# Designing a minibinder for a hydroxylase from Actinocatenispora rupis

The target is this hydroxylase sequence from Actinocatenispora rupis: MPCWAELTCPDPESGAAFYGGVFGWTAYDGTFRRDGLAVAGVRAGEPRWLPYVSTEDVAATAAAVTSAGGTAGEARSDPRGGYAACADPSGARFGVRQPGTLAGAQVVNEFGTVLWADLVTTDLAAADPFYAAVFGWTRRPIDYGDGFLYHEWVSAGRPVAGGREMAAPEPFPPHWMTTLLVADCADTVRRAESLGGAVALPPTPAAVGTYAMVADAQGAAFGVIELIPRFLADMS

The starting binder is a 73-residue miniprotein: DREIKALVRIFRGIMMPFIRRYARRHDISDKEALDEFWDEFEERLLELLSRRFDLDPDIPYRIDRRGNLYRVD

Every structure and every change in binding described here is a computer prediction, not a measurement.

## The binder's first helix

Suppose someone swaps in I14V. Would that be a predicted upgrade for binding? No, more of a wash. The binder's I14 rests against target Y211, and valine, one carbon smaller, still reaches that ring. The extra carbon appears to add little, and the starting design stays in place.

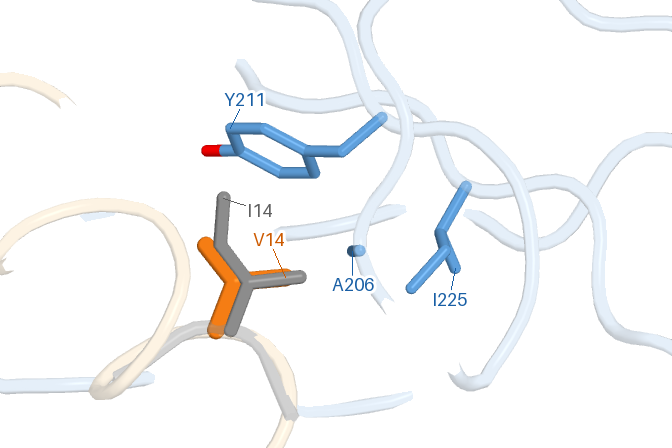
I14V is shown with the old side chain in gray, the new one in orange, and target residues A206, Y211 and I225 in blue. Throughout, dashed lines are the polar contacts of just the one model drawn; a bond that most other predictions lack is treated as absent in the text.

What verdict describes the predicted binding consequence of R9Y+I10Q? Improvement. On the first helix, R9 lies against target F148, M166 and A167, and tyrosine keeps F148 and A167. Position 10 only grazes the target, at R164 and E170 before and at R164, L201, Y211 and M213 afterward. Elsewhere, binder E40 meets target A207, while binder R66 loses a hydrogen bond to the backbone of target D146.

An aromatic ring may suit this largely nonpolar patch better than a charged arginine, though either mutation could be responsible. Both are carried forward in the best design so far.

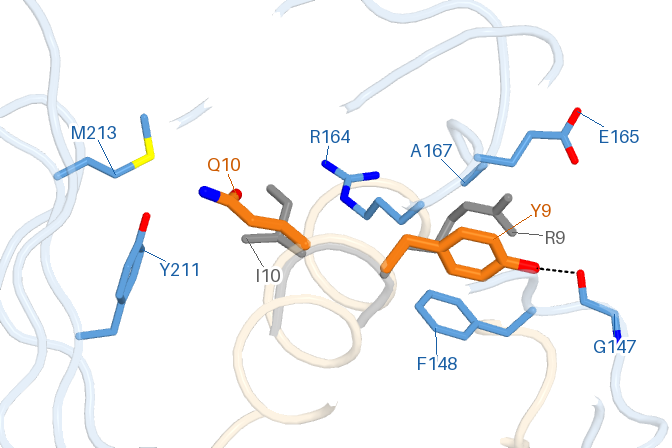
R9Y+I10Q is shown with target residues including F148, R164, A167, Y211 and M213.

Does K5E+G13S leave predicted binding increased, decreased or unchanged? Decreased. Binder K5 leans on target A167, whereas glutamate finds no lasting partner. G13 skims target D118, F148, Y150 and R164, and serine presses more firmly on the last two. Binder Y9 gives up A167, now touched by binder A6, and hydrogen-bonds to the target backbone at L149 and E165.

Why would a design with new hydrogen bonds do worse? Serine may crowd a close approach between the chains, or the charge reversal at position 5 may be costly. The pair cannot tell us which, and both are dropped.

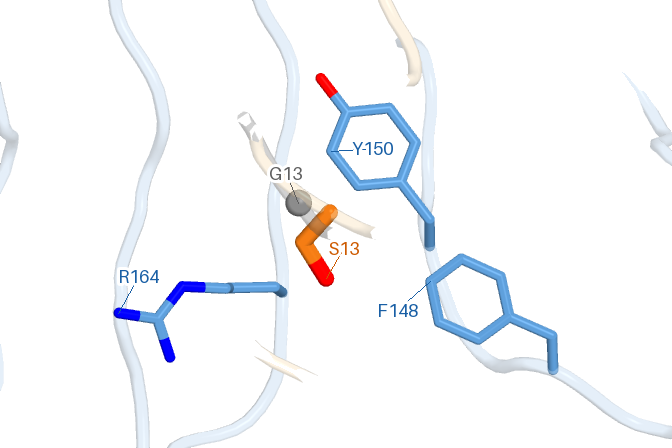
G13S is shown with target F148, Y150 and R164.

## The second helix and its neighbors

Would swapping in F37L be an upgrade for modelled binding? No, a downgrade. From the second helix, binder F37 spans target R230 and F231. Leucine holds only F231, and binder E40 also slips away from target A207. A broad, flat ring probably covers the arginine and phenylalanine together in a way leucine cannot. F37 stays.

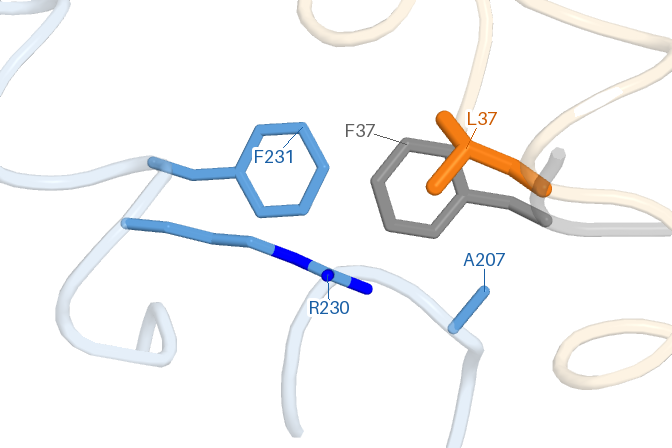
F37L is shown with target A207, R230 and F231.

What is the predicted consequence of F37M+F41H? Decline. Methionine, like leucine, keeps target F231 and loses R230. At binder position 41, histidine brushes target A207 just as lightly as phenylalanine does. It may share the blame, but two different nonpolar replacements for F37 now lose the same contact, which suggests that the ring matters. Neither mutation is kept.

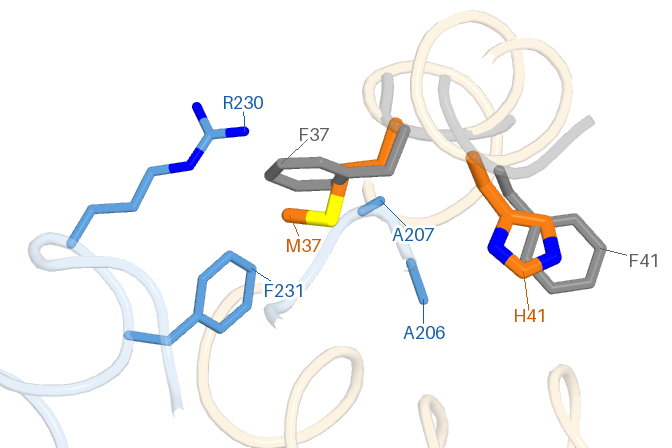
F37M+F41H is shown with target A206, A207, R230 and F231.

How should we classify predicted binding after F11W+F41N: increased, decreased or unchanged? Decreased, and by a lot. F11, on the first helix, nestles against target L201, T204 and Y211. Tryptophan leaves all of them, instead touching A206 and hydrogen-bonding to the backbone of P205. Binder N41 settles against target A207, but contacts vanish between binder M16 and target F148, binder E40 and target A207, and binder R65 and target D146.

Such scattered losses suggest that the binder shifts, perhaps because tryptophan is too bulky for the site. Putting polar asparagine in place of F41 could also unsettle the binder itself. The pair is discarded.

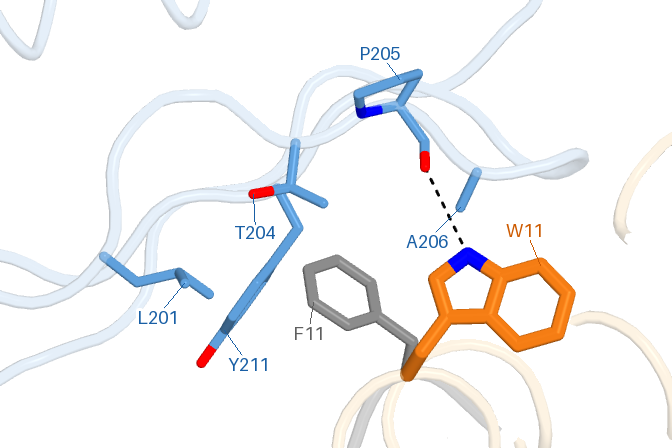
F11W is shown with target L201, T204, P205, A206 and Y211.

Suppose we try D30N+E40A on the second helix. Is that a predicted upgrade? No, a large downgrade. Binder D30 forms a salt bridge with target R140 and touches Y144. Neutral asparagine lies against I142 and Y144 but cannot make the bridge. Alanine at position 40 loses the contact with target A207. In addition, binder R20 parts from target R140, and binder R44 from target A206.

Losing the negative charge beside R140 is a plausible cause, although the two mutations are never tested separately. D30 and E40 both remain.

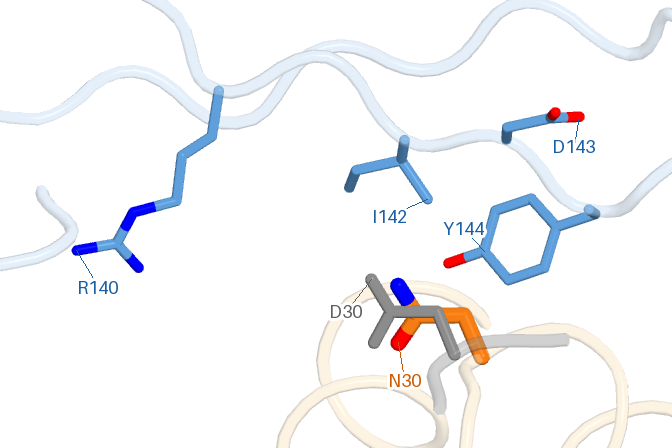
D30N is shown with target R140, I142, D143 and Y144.

## The first helix and the binder's loop

Which word describes the computed effect of R12M on binding? Improvement. Binder R12 makes a salt bridge with target D146 and lies along F148. Methionine gives up the bridge and keeps F148, while binder Y9 regains target M166 and binder F11 picks up target A206.

This mutation stands alone, so the credit is its own. A charged group pays a price for shedding water at an interface, and a salt bridge does not always repay it. A flexible, nonpolar chain is probably the better partner for the F148 ring. R12M joins the best design so far.

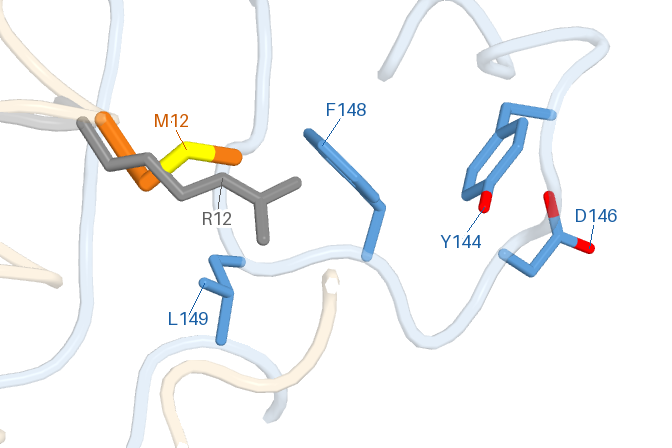
R12M is shown with target Y144, D146, F148 and L149.

With I19V+R25K, is predicted binding increased, decreased or unchanged? Essentially unchanged. Binder I19 sits against target F231, while valine only skims F231 and V208. Lysine at position 25 keeps arginine's contact with target D234 and adds a hydrogen bond to its backbone. A small loss and a small gain may cancel, or neither may matter much. The pair is not adopted.

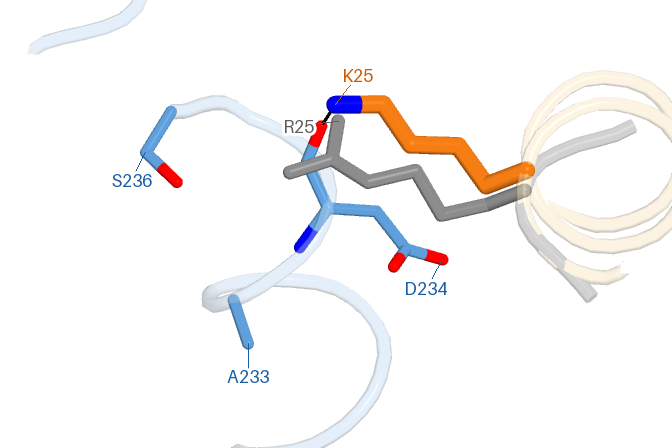
R25K is shown with target A233, D234 and S236.

If someone swaps in R65K, is that an upgrade in the predictions? No, about even. R65, in the binder's loop, touches target Y144 and hydrogen-bonds to it. Lysine keeps only the touch, but Y144 finds new hydrogen bonds with binder D35 and the backbone of binder K31. The tyrosine appears to have interchangeable partners, and R65 stays.

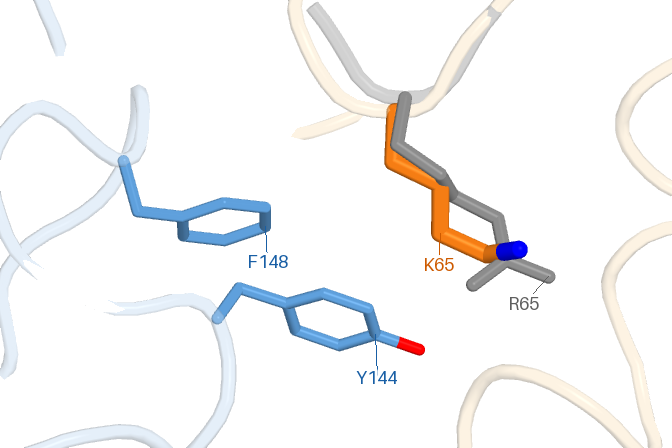
R65K is shown with target Y144 and F148.

What, is the predicted binding consequence of R25Y+R66N? None. Tyrosine rests on target D234 much as R25 does. In the binder's loop, R66 is only faintly in touch with target L149, and asparagine settles against G147. Binder F18 and R21 both lose target M235, with no clear net cost. Positions 25 and 66 look tolerant, and the best design so far stands.

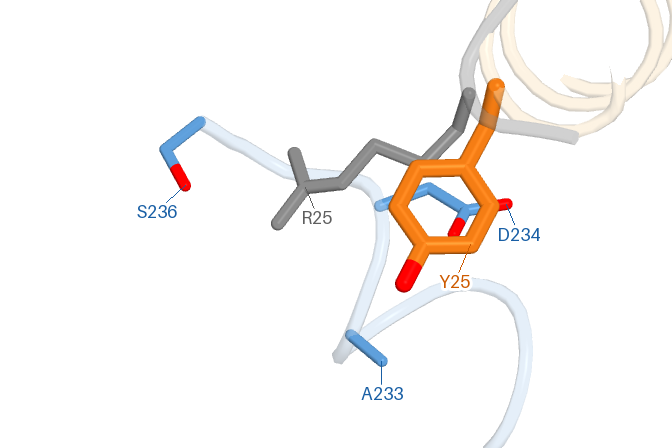
R25Y is shown with target A233, D234 and S236.

## The surfaces around target R140, T204 and D234

Where does R20F+R44Q put predicted binding: increased, decreased or unchanged? Increased. R20, on the first helix, looks well connected: it has a salt bridge to target E152, hydrogen bonds to the backbone of R140 and P141, and contact with I142. Yet it also holds a positive charge close to that of target R140. Phenylalanine removes this repulsion and lies against R140, Y150 and E152.

On the second helix, R44 touches target P205 and A206, whereas glutamine keeps P205 and hydrogen-bonds to the backbone of A207. Elsewhere, binder Y22, F41 and R66 gain target R230, A207 and a salt bridge to D146, respectively, while binder M15 and E40 lose target V208 and A207. Charge relief and the new backbone bond are both plausible explanations, and both mutations go forward.

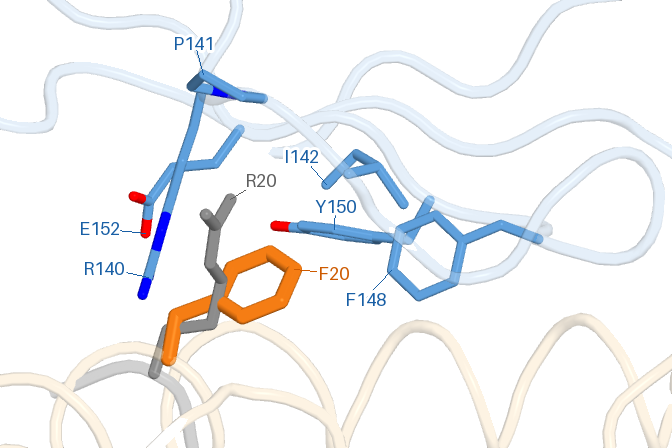
R20F is shown with target residues including R140, P141, I142, Y150 and E152.

Suppose we make R25K+R66K, keeping both charges. Would predicted binding get an upgrade? No, it is a wash. In this design binder R25 has a salt bridge to target D234 and a hydrogen bond to its backbone, and lysine retains only simple contact. K66 loses arginine's bridge to target D146 and merely brushes D146 and L149. These bridges seem to contribute little, perhaps because water competes for them. The arginines remain.

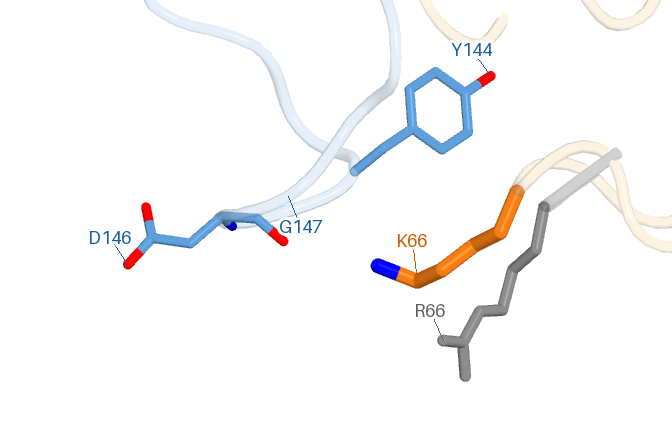
R66K is shown with target Y144, D146 and G147.

How would you describe the modelled consequence of F11L+F20L? Improvement. Binder F11 touches target L201, T204 and A206 at this stage, and leucine keeps only T204. Binder L20 meets the same target residues as F20: R140, Y150 and E152. Meanwhile binder I19 gains target V208, and binder F41 gains target A206.

The direct contacts do not explain the gain. Smaller side chains may let the helices settle more comfortably, which would fit the poor result of the round with tryptophan at position 11. Neither leucine can be credited alone, and both enter the best design so far.

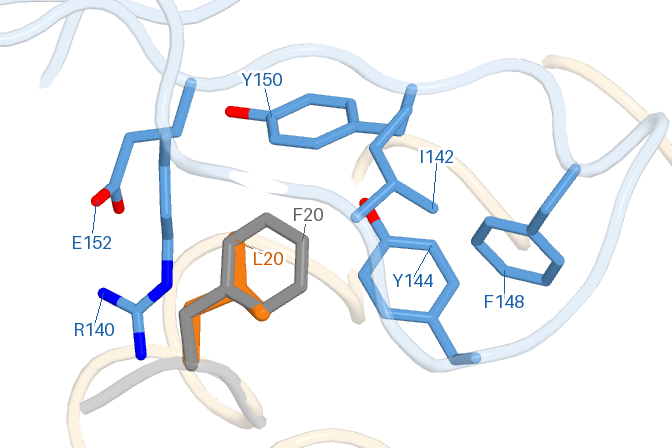
F20L is shown with target residues including R140, Y150 and E152.

Is expected binding increased, decreased or unchanged by I14V+R21Q? Unchanged, or nearly so. Valine again preserves the contact with target Y211. Binder R21 lies across target D234 and M235, while glutamine only grazes F231. Binder R24 gains target P159, but binder A6, F18 and I19 lose target E170, M235 and V208, respectively. The contacts do not reveal why these losses cost so little. Neither mutation is retained.

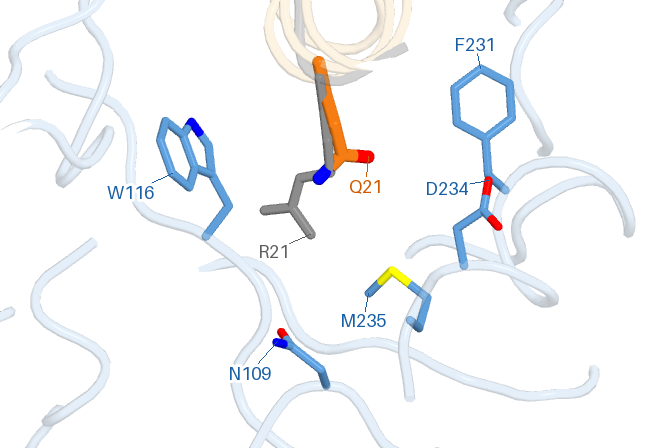
R21Q is shown with target residues including F231, D234 and M235.

Would swapping in R21Q+R25K be a predicted upgrade? No, the two designs come out about level. Binder Q21 has only glancing contact with target F231, D234 and M235. K25 stays on target D234 but lacks the hydrogen bond that R25 makes here to the backbone of S236. Binder F18 and I19 again lose target M235 and V208. The very end of the target chain appears forgiving, and the pair is set aside.

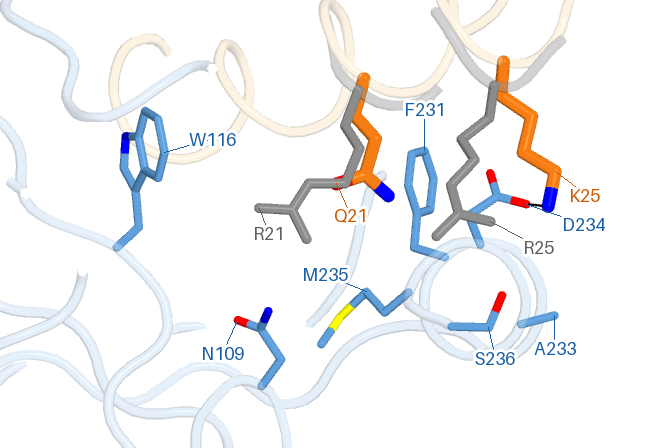
R21Q+R25K is shown with target residues including F231, D234, M235 and S236.

## What this target wants from a binder

The best design overall carries R9Y+I10Q+F11L+R12M+R20L+R44Q. It is predicted to bind far better than the start, with a confidently modelled interface.

Its sequence is: DREIKALVYQLMGIMMPFILRYARRHDISDKEALDEFWDEFEEQLLELLSRRFDLDPDIPYRIDRRGNLYRVD

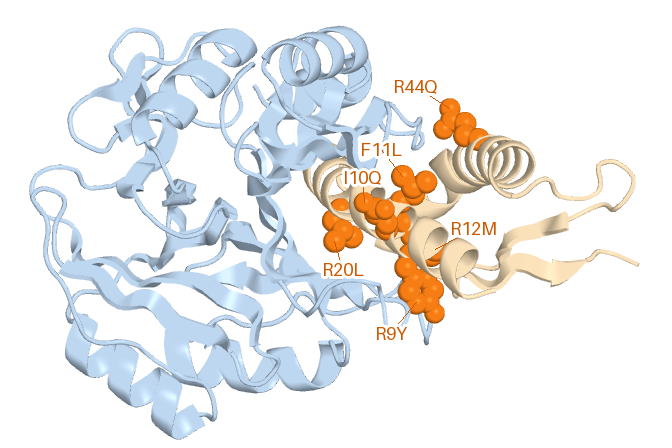
The whole final complex is shown with the target in pale blue, the binder in pale orange, and side chains that differ from the start as orange spheres.

The predictions favor a largely nonpolar face on the binder's first helix. At its center, M16 meets target Y144, F148 and Y150, P17 meets target W116 and Y150, and F18 sits among target L115, V208, I225, L227, F231 and M235. These positions are never mutated, so their importance is inferred from contacts alone.

Around that center, the predictions favor uncharged side chains in place of arginine: methionine at 12 against target F148, tyrosine at 9 by target M166 and A167, and leucine at 20 beside target R140. A modest nonpolar residue suits position 11, near target T204. On the second helix, they favor phenylalanine at 37 across target R230 and F231, aspartate at 30 opposite target R140, and glutamine at 44 reaching the backbone of target A207. Only positions 12 and 37 among these are tested by single mutations.

The changes to avoid are losing the ring at 37 and the pairs K5E+G13S, F11W+F41N and D30N+E40A. The substitutions tried at binder positions 14, 19, 21, 25, 65 and 66 make little predicted difference. Overall, the predictions favor well-fitted nonpolar contact and no like charge crowding target R140, while salt bridges to target D146 and D234 appear dispensable.